# Nanobody variants against ribonuclease VapC

The target is bacterial ribonuclease VapC: MSYLLDTNVCIKLLNNSNLAVTHRLALQQPGEIYLCTVVQFELYYGAYRSSQIESNLAILKRFFQQFAILHFSEKSAAIAGQIRAQLSALGTPIGPYDLQIAAIALANNLVLVTHNTTEFSRVPNLQIEDWEL

The starting nanobody, numbered sequentially along the chain: EVQLVESGGGVVQPGGSLRLSCAASGFTLRYTNMSWVRQAPGKGPEWVSSIWWIGGSTYYADSVKGRFTISRDNSKNTLYLQMNSLRPEDTALYYCARETLKEVFERPKSSQGTLVTVSS

Here is the predicted structure of the unmutated complex.
């Protein structure tokens, strides 16, 4: 089973701030864990707004080298558009960046690792795991 | 409580070698990204090397590549820095630190570092 990590999971790994998340990652084989460019964008924003820009960027570049990186592809864009239309019709939208992350997971048949299960559970057919439990 | 205790420093001649140790307690080294940082007299902190548990990768500042080797022994909860071909510009207080996004190379309260002097 292969996994896509959301931004908050990445932060918890990098800061060793949740041992359950860390131990669960340690059980996975190399190549089972993916990041995506939307998560990269969110982490880069965090680094550029910090008081420690150069240091945080170096840490992020090392982190990104550890995983395969998935892009927000045309297939992901089509899936995101469909889900946005469905959720808007129900009056239960999700954040635009979370939507894109979910679409990448669906496009690539990945399990999304997130603690934000309330929001992501709105996405049809998305497999979710919460490694903080 | 988190503690990092450095040792293995001393006085060596140029071209000499030293191995620094950093004994960790209060957390497991196995799942923690770690750095060696040095501070020369009258200078700010300079990052030297890092070791990451994810992927097992090691990283080095350009000034030390090929001369220094970072490693760890998870069973002893100890980080190492093997320093070869030492130069006078390597003279500094060396300390280890946990590598995180929020802070860069802050020493723990209990860390004193270990002094390395390279002189002829």
């Amino acid at each position: 089973m292969s996994y896509l990590l959301d931004t908050n999971v990445c932060i918890k790994l990098l800061n060793n701030s949740n041992l359950a998340v860390t131990h669960r990652l340690a059980l996975q084989q190399p190549g089972e864990i993916y990041l995506c460019t939307v998560v990269q964008f969110e982490l880069y924003y965090g680094a550029y707004r910090s008081s420690q820009i150069e240091s945080n960027l170096a840490i992020l570049k090392r982190f990104f080298q550890q995983f395969a990186i998935l892009h927000f592809s045309e297939k992901s864009a089509a899936i995101a558009g469909q889900i946005r239309a469905q959720l808007s019709a129900l009056g239960t939208p999700i954040g635009p960046y979370d939507l894109q992350i979910a679409a990448i997971a669906l496009a690539n048949n990945l399990v999304l690792v997130t603690h934000n299960t309330t929001e992501f559970s709105r996405v049809p057919n998305l497999q979710i795991e919460d490694w903080e439990l | 409580e988190v503690q990092l205790v450095e040792s293995g420093g001393g006085v060596v001649q140029p071209g000499g070698s030293l191995r620094l140790s950093c004994a960790a307690s209060g957390f497991t080294l196995r799942y923690t990204n770690m750095s060696w940082v040095r501070q020369a007299p009258g200078k700010g902190p300079e990052w030297v090397s890092s070791i990451w548990w994810i992927g097992g990768s090691t990283y080095y500042a350009d000034s030390v590549k090929g001369r220094f080797t970072i490693s760890r022994d998870n069973s002893k909860n100890t980080l190492y820095l093997q320093m070869n071909s030492l130069r006078p510009e390597d003279t500094a207080l060396y300390y280890c630190a946990r590598e995180t996004l929020k802070e860069v190379f802050e020493r723990p309260k209990s860390s004193q570092g270990t002094l390395v002097t390279v002189s002829s």

All structures and binding outcomes here are computed predictions, not measurements.

## The CDR2 loop

The first step changes the binder's tryptophan 53 to serine. Following this edit, the nanobody is predicted to bind less tightly. In the starting design, Trp53 lies against the target's Thr22, Leu25 and Ala26, along one face of a helix. The serine variant has no reliable bound arrangement, plausibly because a small polar side chain cannot cover the surface that an indole ring does. The starting design remains the incumbent, the best so far and the basis for the next edit.

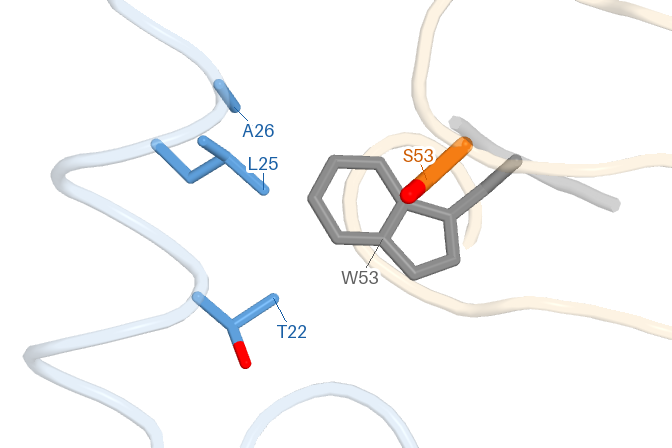
Tryptophan 53 to serine, with the old side chain in gray, the new one in orange and the target's Thr22, Leu25 and Ala26 in blue. The close-ups each come from a single predicted structure, whose polar contacts are dashed; a bond that most other predictions lack is treated as absent in the text.

If the binder's serine 57 is changed to isoleucine, it is expected to bind less strongly. Ser57 only grazes the target's Gln66, yet the isoleucine variant cannot be placed with confidence. A branched, nonpolar group may fit poorly beside that polar amide, although so faint a contact offers little evidence. Serine stays.

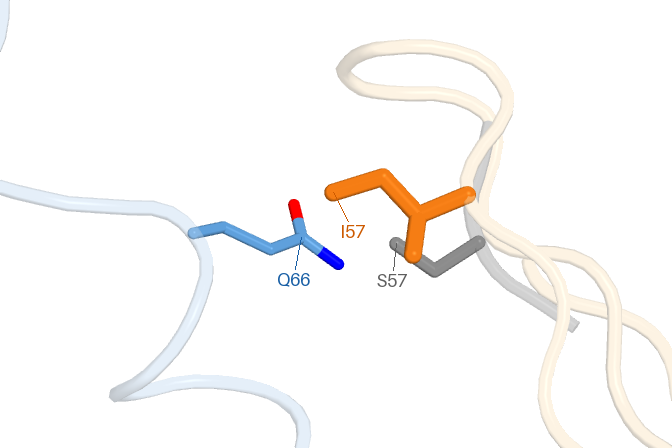
Serine 57 to isoleucine, beside the target's Gln66.

Relative to the incumbent, changing isoleucine 54 to histidine makes the nanobody a poorer binder in the prediction. Its Ile54 rests against the target's Leu25, Gln66 and Phe67, while the histidine variant finds no convincing fit. Leucine and phenylalanine offer no good hydrogen-bond partners for histidine's ring nitrogens, so burying that ring is probably costly. The edit is dropped.

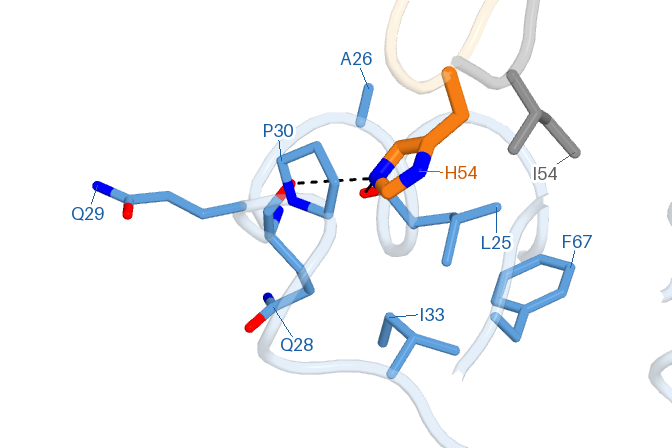
Isoleucine 54 to histidine, among target residues including Leu25, Pro30, Ile33 and Phe67.

With isoleucine 54 changed to phenylalanine, the binder is expected to bind more tightly. Phe54 keeps contact with the target's Leu25 and Phe67, reaches Gln28, Pro30 and Ile33, and forms a backbone hydrogen bond with Gln66. Nearby, the binder's Trp52 now leans on Gln66, and its Tyr59 trades a hydrogen bond to Gln66 for one to the backbone of the target's Arg62. The larger nonpolar ring seems to fill this mostly hydrophobic patch better. This variant becomes the incumbent.

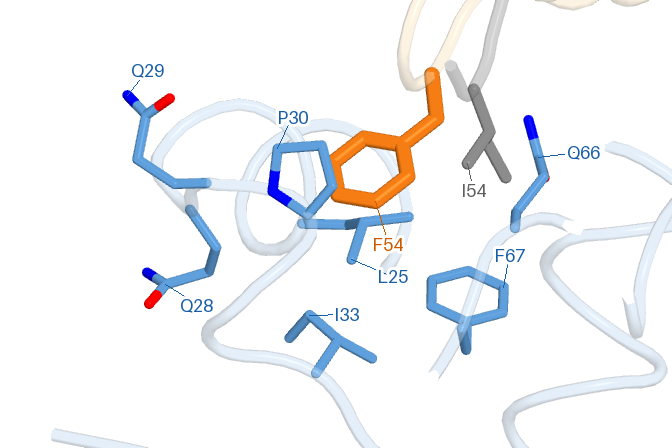
Isoleucine 54 to phenylalanine, with the target's Leu25, Gln28, Gln29, Pro30, Ile33, Gln66 and Phe67.

## The ends of CDR3

Changing the binder's lysine 109 to histidine is worth a look, because it removes a full positive charge without appreciably moving predicted binding. Neither side chain stays in touch with the target. Elsewhere, the binder's Lys102 gains a backbone hydrogen bond with the target's Gln52, and its Phe105 meets the target's Ser55, but these bring no evident benefit. The incumbent keeps lysine.

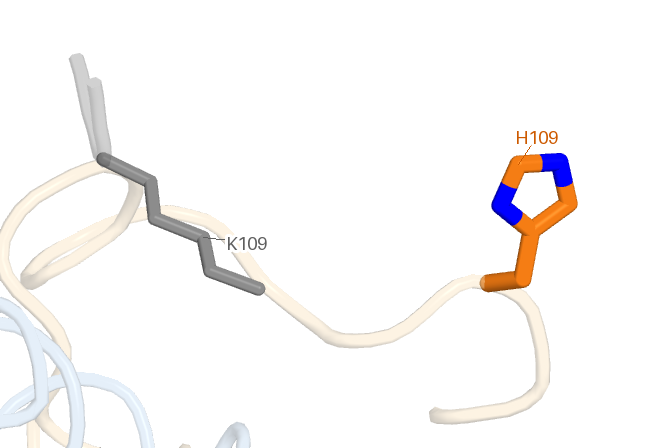
Lysine 109 to histidine, with the old binder overlaid on the new pose and no target residue near enough to draw.

Following the edit of threonine 100 to leucine, the binder is predicted to hold the target about as tightly as the incumbent does. Either residue sits against the target's Asn15. That contact apparently neither needs threonine's hydroxyl nor profits from leucine's extra hydrocarbon. Threonine is retained.

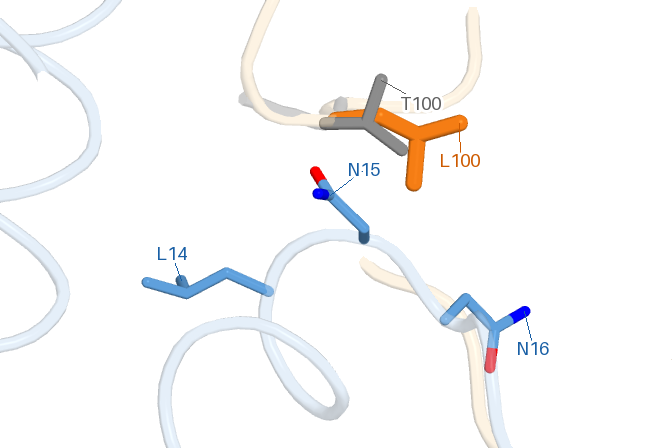
Threonine 100 to leucine, near the target's Leu14, Asn15 and Asn16.

If glutamate 99 is changed to arginine, the binder is expected to bind far less strongly. Its Glu99 lies against the target's Ile59 and forms a salt bridge with Arg62. The arginine variant yields no dependable complex. The likely cause is the charge reversal, which removes an attraction and puts a bulky positive group beside another. Glutamate stays.

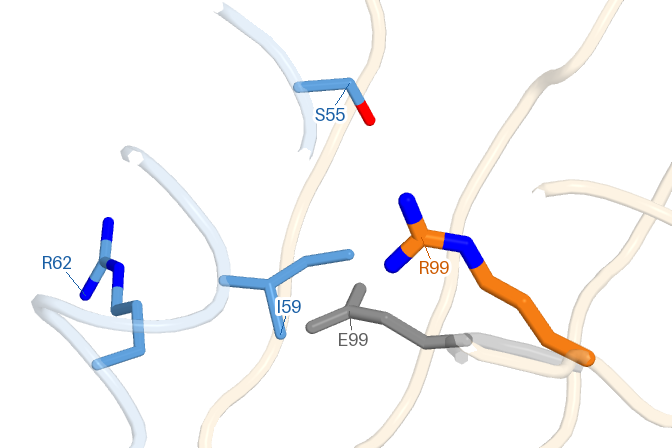
Glutamate 99 to arginine, with the target's Ser55, Ile59 and Arg62.

## The Gln66 region and the rim

Relative to the incumbent, changing phenylalanine 54 to threonine gives a much poorer predicted binder. The nanobody's Phe54 spans the target's Leu25, Gln28, Pro30, Ile33 and Phe67 and makes a backbone hydrogen bond with Gln66. With threonine, the binding mode becomes uncertain. This side chain is probably both too short and too polar for the patch, and the edit is set aside.

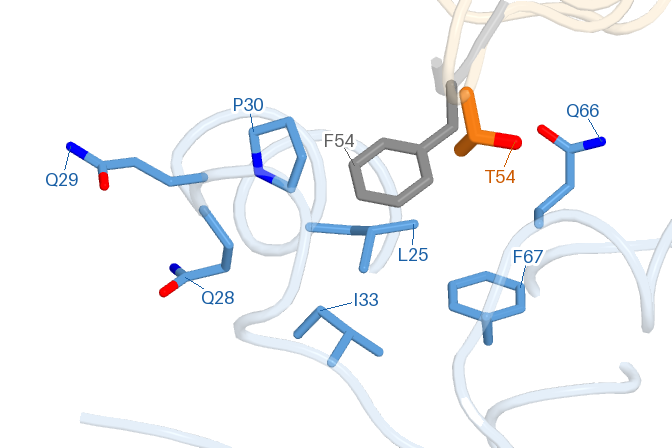
Phenylalanine 54 to threonine, among target residues including Leu25, Gln28, Pro30, Ile33 and Phe67.

With glutamate 106 changed to leucine, the binder is expected to bind about as tightly as before. This CDR3 position makes no lasting contact with the target in either form, which may be why exchanging a charge for a hydrophobic group matters so little. The incumbent is unchanged.

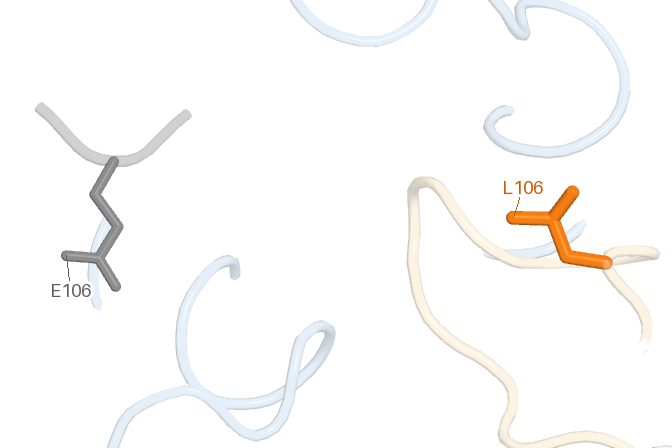
Glutamate 106 to leucine, with the old binder superimposed on the new pose and no target residue within drawing range.

The edit of tyrosine 59 to tryptophan, at the edge of the binder's CDR2, deserves a look because it rearranges hydrogen bonds while leaving predicted binding about level. Tryptophan still rests on the target's Arg62 but lacks tyrosine's hydrogen bond to that residue's backbone. The target's Gln66 loses its backbone hydrogen bond with the binder's Phe54 and gains a hydrogen bond with the binder's Ser57. A broad ring against Arg62 may matter more than the exact polar network. Tyrosine is kept.

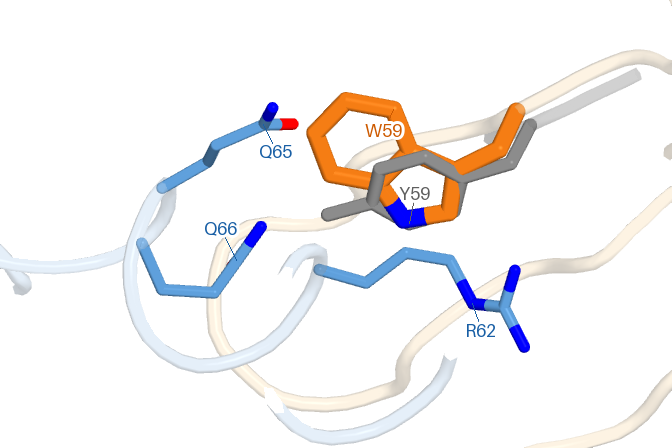
Tyrosine 59 to tryptophan, beside the target's Arg62, Gln65 and Gln66.

## The helix from Ser55 to Arg62

Following the edit of valine 104 to glycine, the nanobody is predicted to bind more tightly. In the incumbent, Val104 of CDR3 has no persistent target contact, and glycine only brushes the target's Gln52 and Ser55. Those contacts hardly explain the gain. Removing the branched side chain may let the loop adopt a more favorable backbone shape. Gly104 joins Phe54 in the new incumbent.

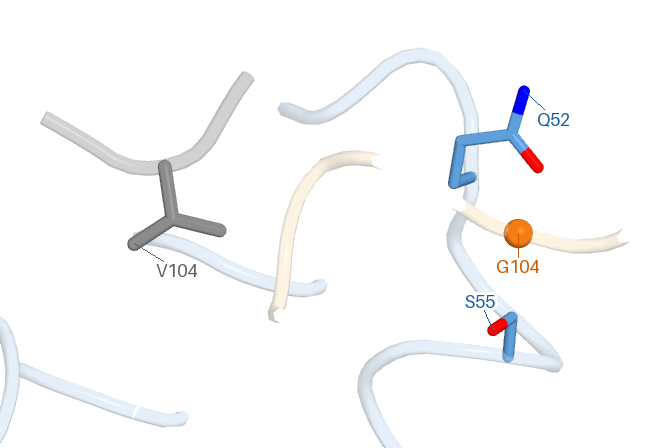
Valine 104 to glycine, near the target's Gln52 and Ser55, with the old binder overlaid on the new pose.

If the binder's glutamate 99 is changed to aspartate, modelled binding becomes much weaker. Aspartate preserves the salt bridge with the target's Arg62 but, being one methylene shorter, no longer lies against the target's Ile59. Together with the arginine step, this suggests that the position needs glutamate's reach as well as its negative charge. Glutamate is retained.

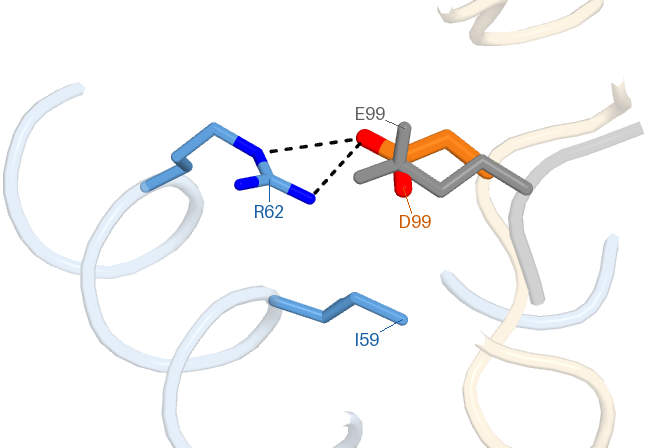
Glutamate 99 to aspartate, with the target's Ile59 and Arg62.

Relative to the incumbent, changing the binder's tyrosine 59 to histidine lowers predicted affinity. Both rings contact the target's Arg62, but the backbone hydrogen bond between the binder's Phe54 and the target's Gln66 disappears. Tryptophan loses that bond too without a penalty, so this loss alone is an incomplete explanation. Histidine's smaller, more polar ring may cover Arg62 less well, and no replacement bond appears. Tyrosine stays.

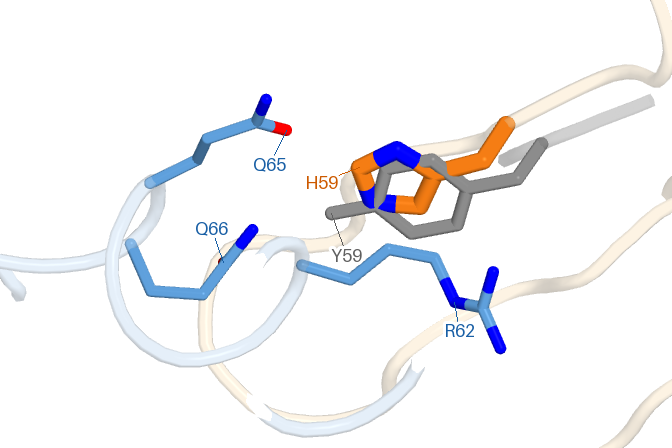
Tyrosine 59 to histidine, beside the target's Arg62, Gln65 and Gln66.

## Around Asn15 and Asn16

With threonine 32 changed to serine in CDR1, the binder is expected to bind less tightly. Thr32 hydrogen-bonds to the target's Asn16 in the starting design, but in the incumbent it only skims that residue, as does serine. The contacts do not account for the loss, though threonine's methyl group might help shape the loop. The edit is not carried forward.

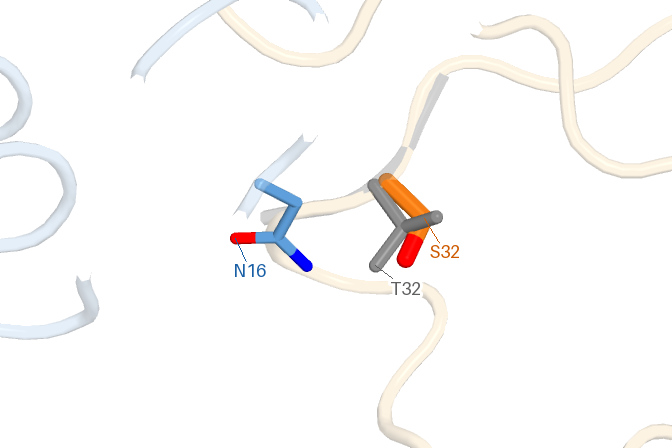
Threonine 32 to serine, next to the target's Asn16.

Changing the binder's leucine 101 to serine merits attention, because it severely impairs predicted binding. Leu101 nestles among the target's Leu14, Asn56, Ile59 and Leu60, with backbone hydrogen bonds to Asn15 and Asn56. The serine variant has no trustworthy placement. Serine could in principle make the same backbone bonds, so the missing hydrophobic bulk is the likelier cause. Leucine remains.

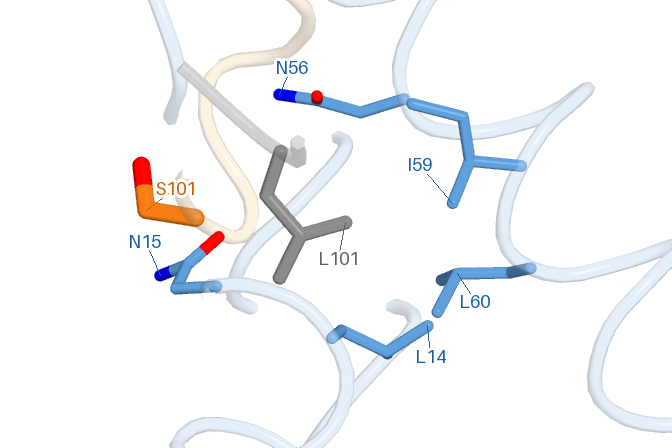
Leucine 101 to serine, with the variant overlaid on the earlier design's pose among the target's Leu14, Asn15, Asn56, Ile59 and Leu60.

## Aromatic residues facing Leu25 and Ser55

Following the edit of tryptophan 53 to phenylalanine, the binder is predicted to bind far less tightly. The smaller ring still meets the target's Thr22, Leu25 and Ala26, and the binder's Phe54 even adds contact with the target's Gln29, so the contacts leave the drop unexplained. Since serine also fares poorly here, the size or shape of the indole appears to matter. Tryptophan is kept.

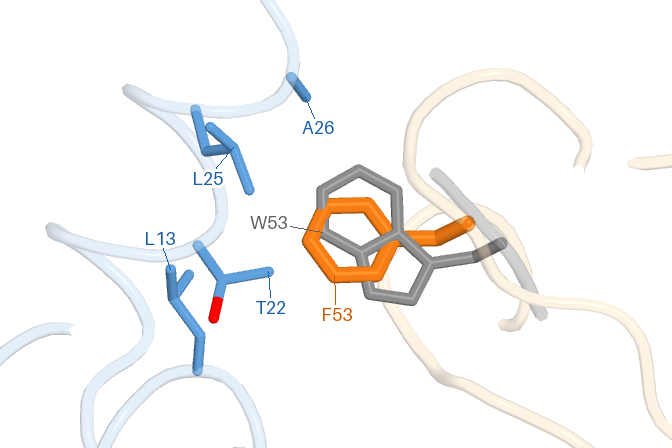
Tryptophan 53 to phenylalanine, with the target's Leu13, Thr22, Leu25 and Ala26.

If phenylalanine 105 is changed to tyrosine, the binder is expected to bind much more strongly. Phe105, in CDR3, makes only glancing contact with the target's Gln52, whereas tyrosine settles against the target's Ser55. The added hydroxyl may suit this polar edge of the helix, although no hydrogen bond is seen for it. The tyrosine variant becomes the incumbent.

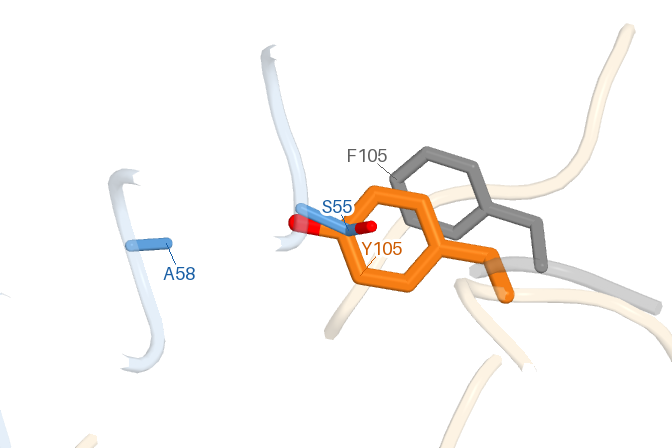
Phenylalanine 105 to tyrosine, beside the target's Ser55 and Ala58.

Relative to this incumbent, changing phenylalanine 54 to histidine makes the nanobody a far poorer predicted binder. Its Phe54 contacts the target's Leu25, Gln28, Pro30 and Phe67 and keeps the backbone hydrogen bond with Gln66. Histidine again gives no well-defined complex, suggesting that a ring helps here only if it is hydrophobic. Phenylalanine stays.

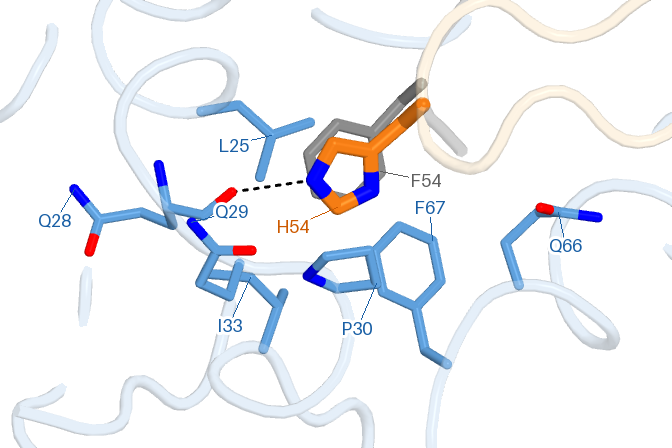
Phenylalanine 54 to histidine, among target residues including Leu25, Gln28, Pro30, Gln66 and Phe67.

## The whole interface

The best design of the series carries isoleucine 54 to phenylalanine, valine 104 to glycine and phenylalanine 105 to tyrosine. It is predicted to bind far better than the starting design, and its interface is modelled with confidence.

Its sequence is: EVQLVESGGGVVQPGGSLRLSCAASGFTLRYTNMSWVRQAPGKGPEWVSSIWWFGGSTYYADSVKGRFTISRDNSKNTLYLQMNSLRPEDTALYYCARETLKEGYERPKSSQGTLVTVSS

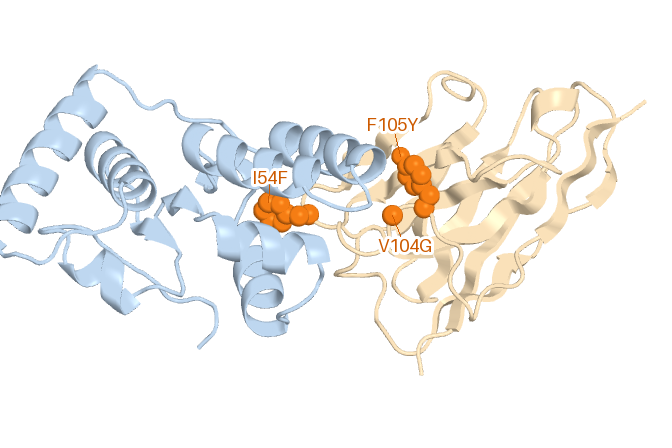
The final complex, with the target in pale blue, the binder in pale orange and the side chains that differ from the start as orange spheres.

Against VapC, the predictions favor large hydrophobic side chains at the binder's main contacts: tryptophan at 53 for the target's Thr22, Leu25 and Ala26, phenylalanine at 54 for its Leu25, Pro30 and Phe67, and leucine at 101 for its Leu14 and Ile59. For the target's Arg62, they favor glutamate at binder position 99 and a broad aromatic ring, tyrosine or tryptophan, at binder position 59. The binder's Tyr31, Trp47 and Trp52 also line the interface, but no edit tests them.

At the binder's rim, the predictions prefer glycine at 104, tyrosine at 105, threonine at 32 and serine at 57, and are indifferent to the edits tried at 100, 106 and 109. They argue against polar residues at 54, smaller side chains at 53 or 101, histidine at 59, and shortening the side chain or reversing its charge at 99.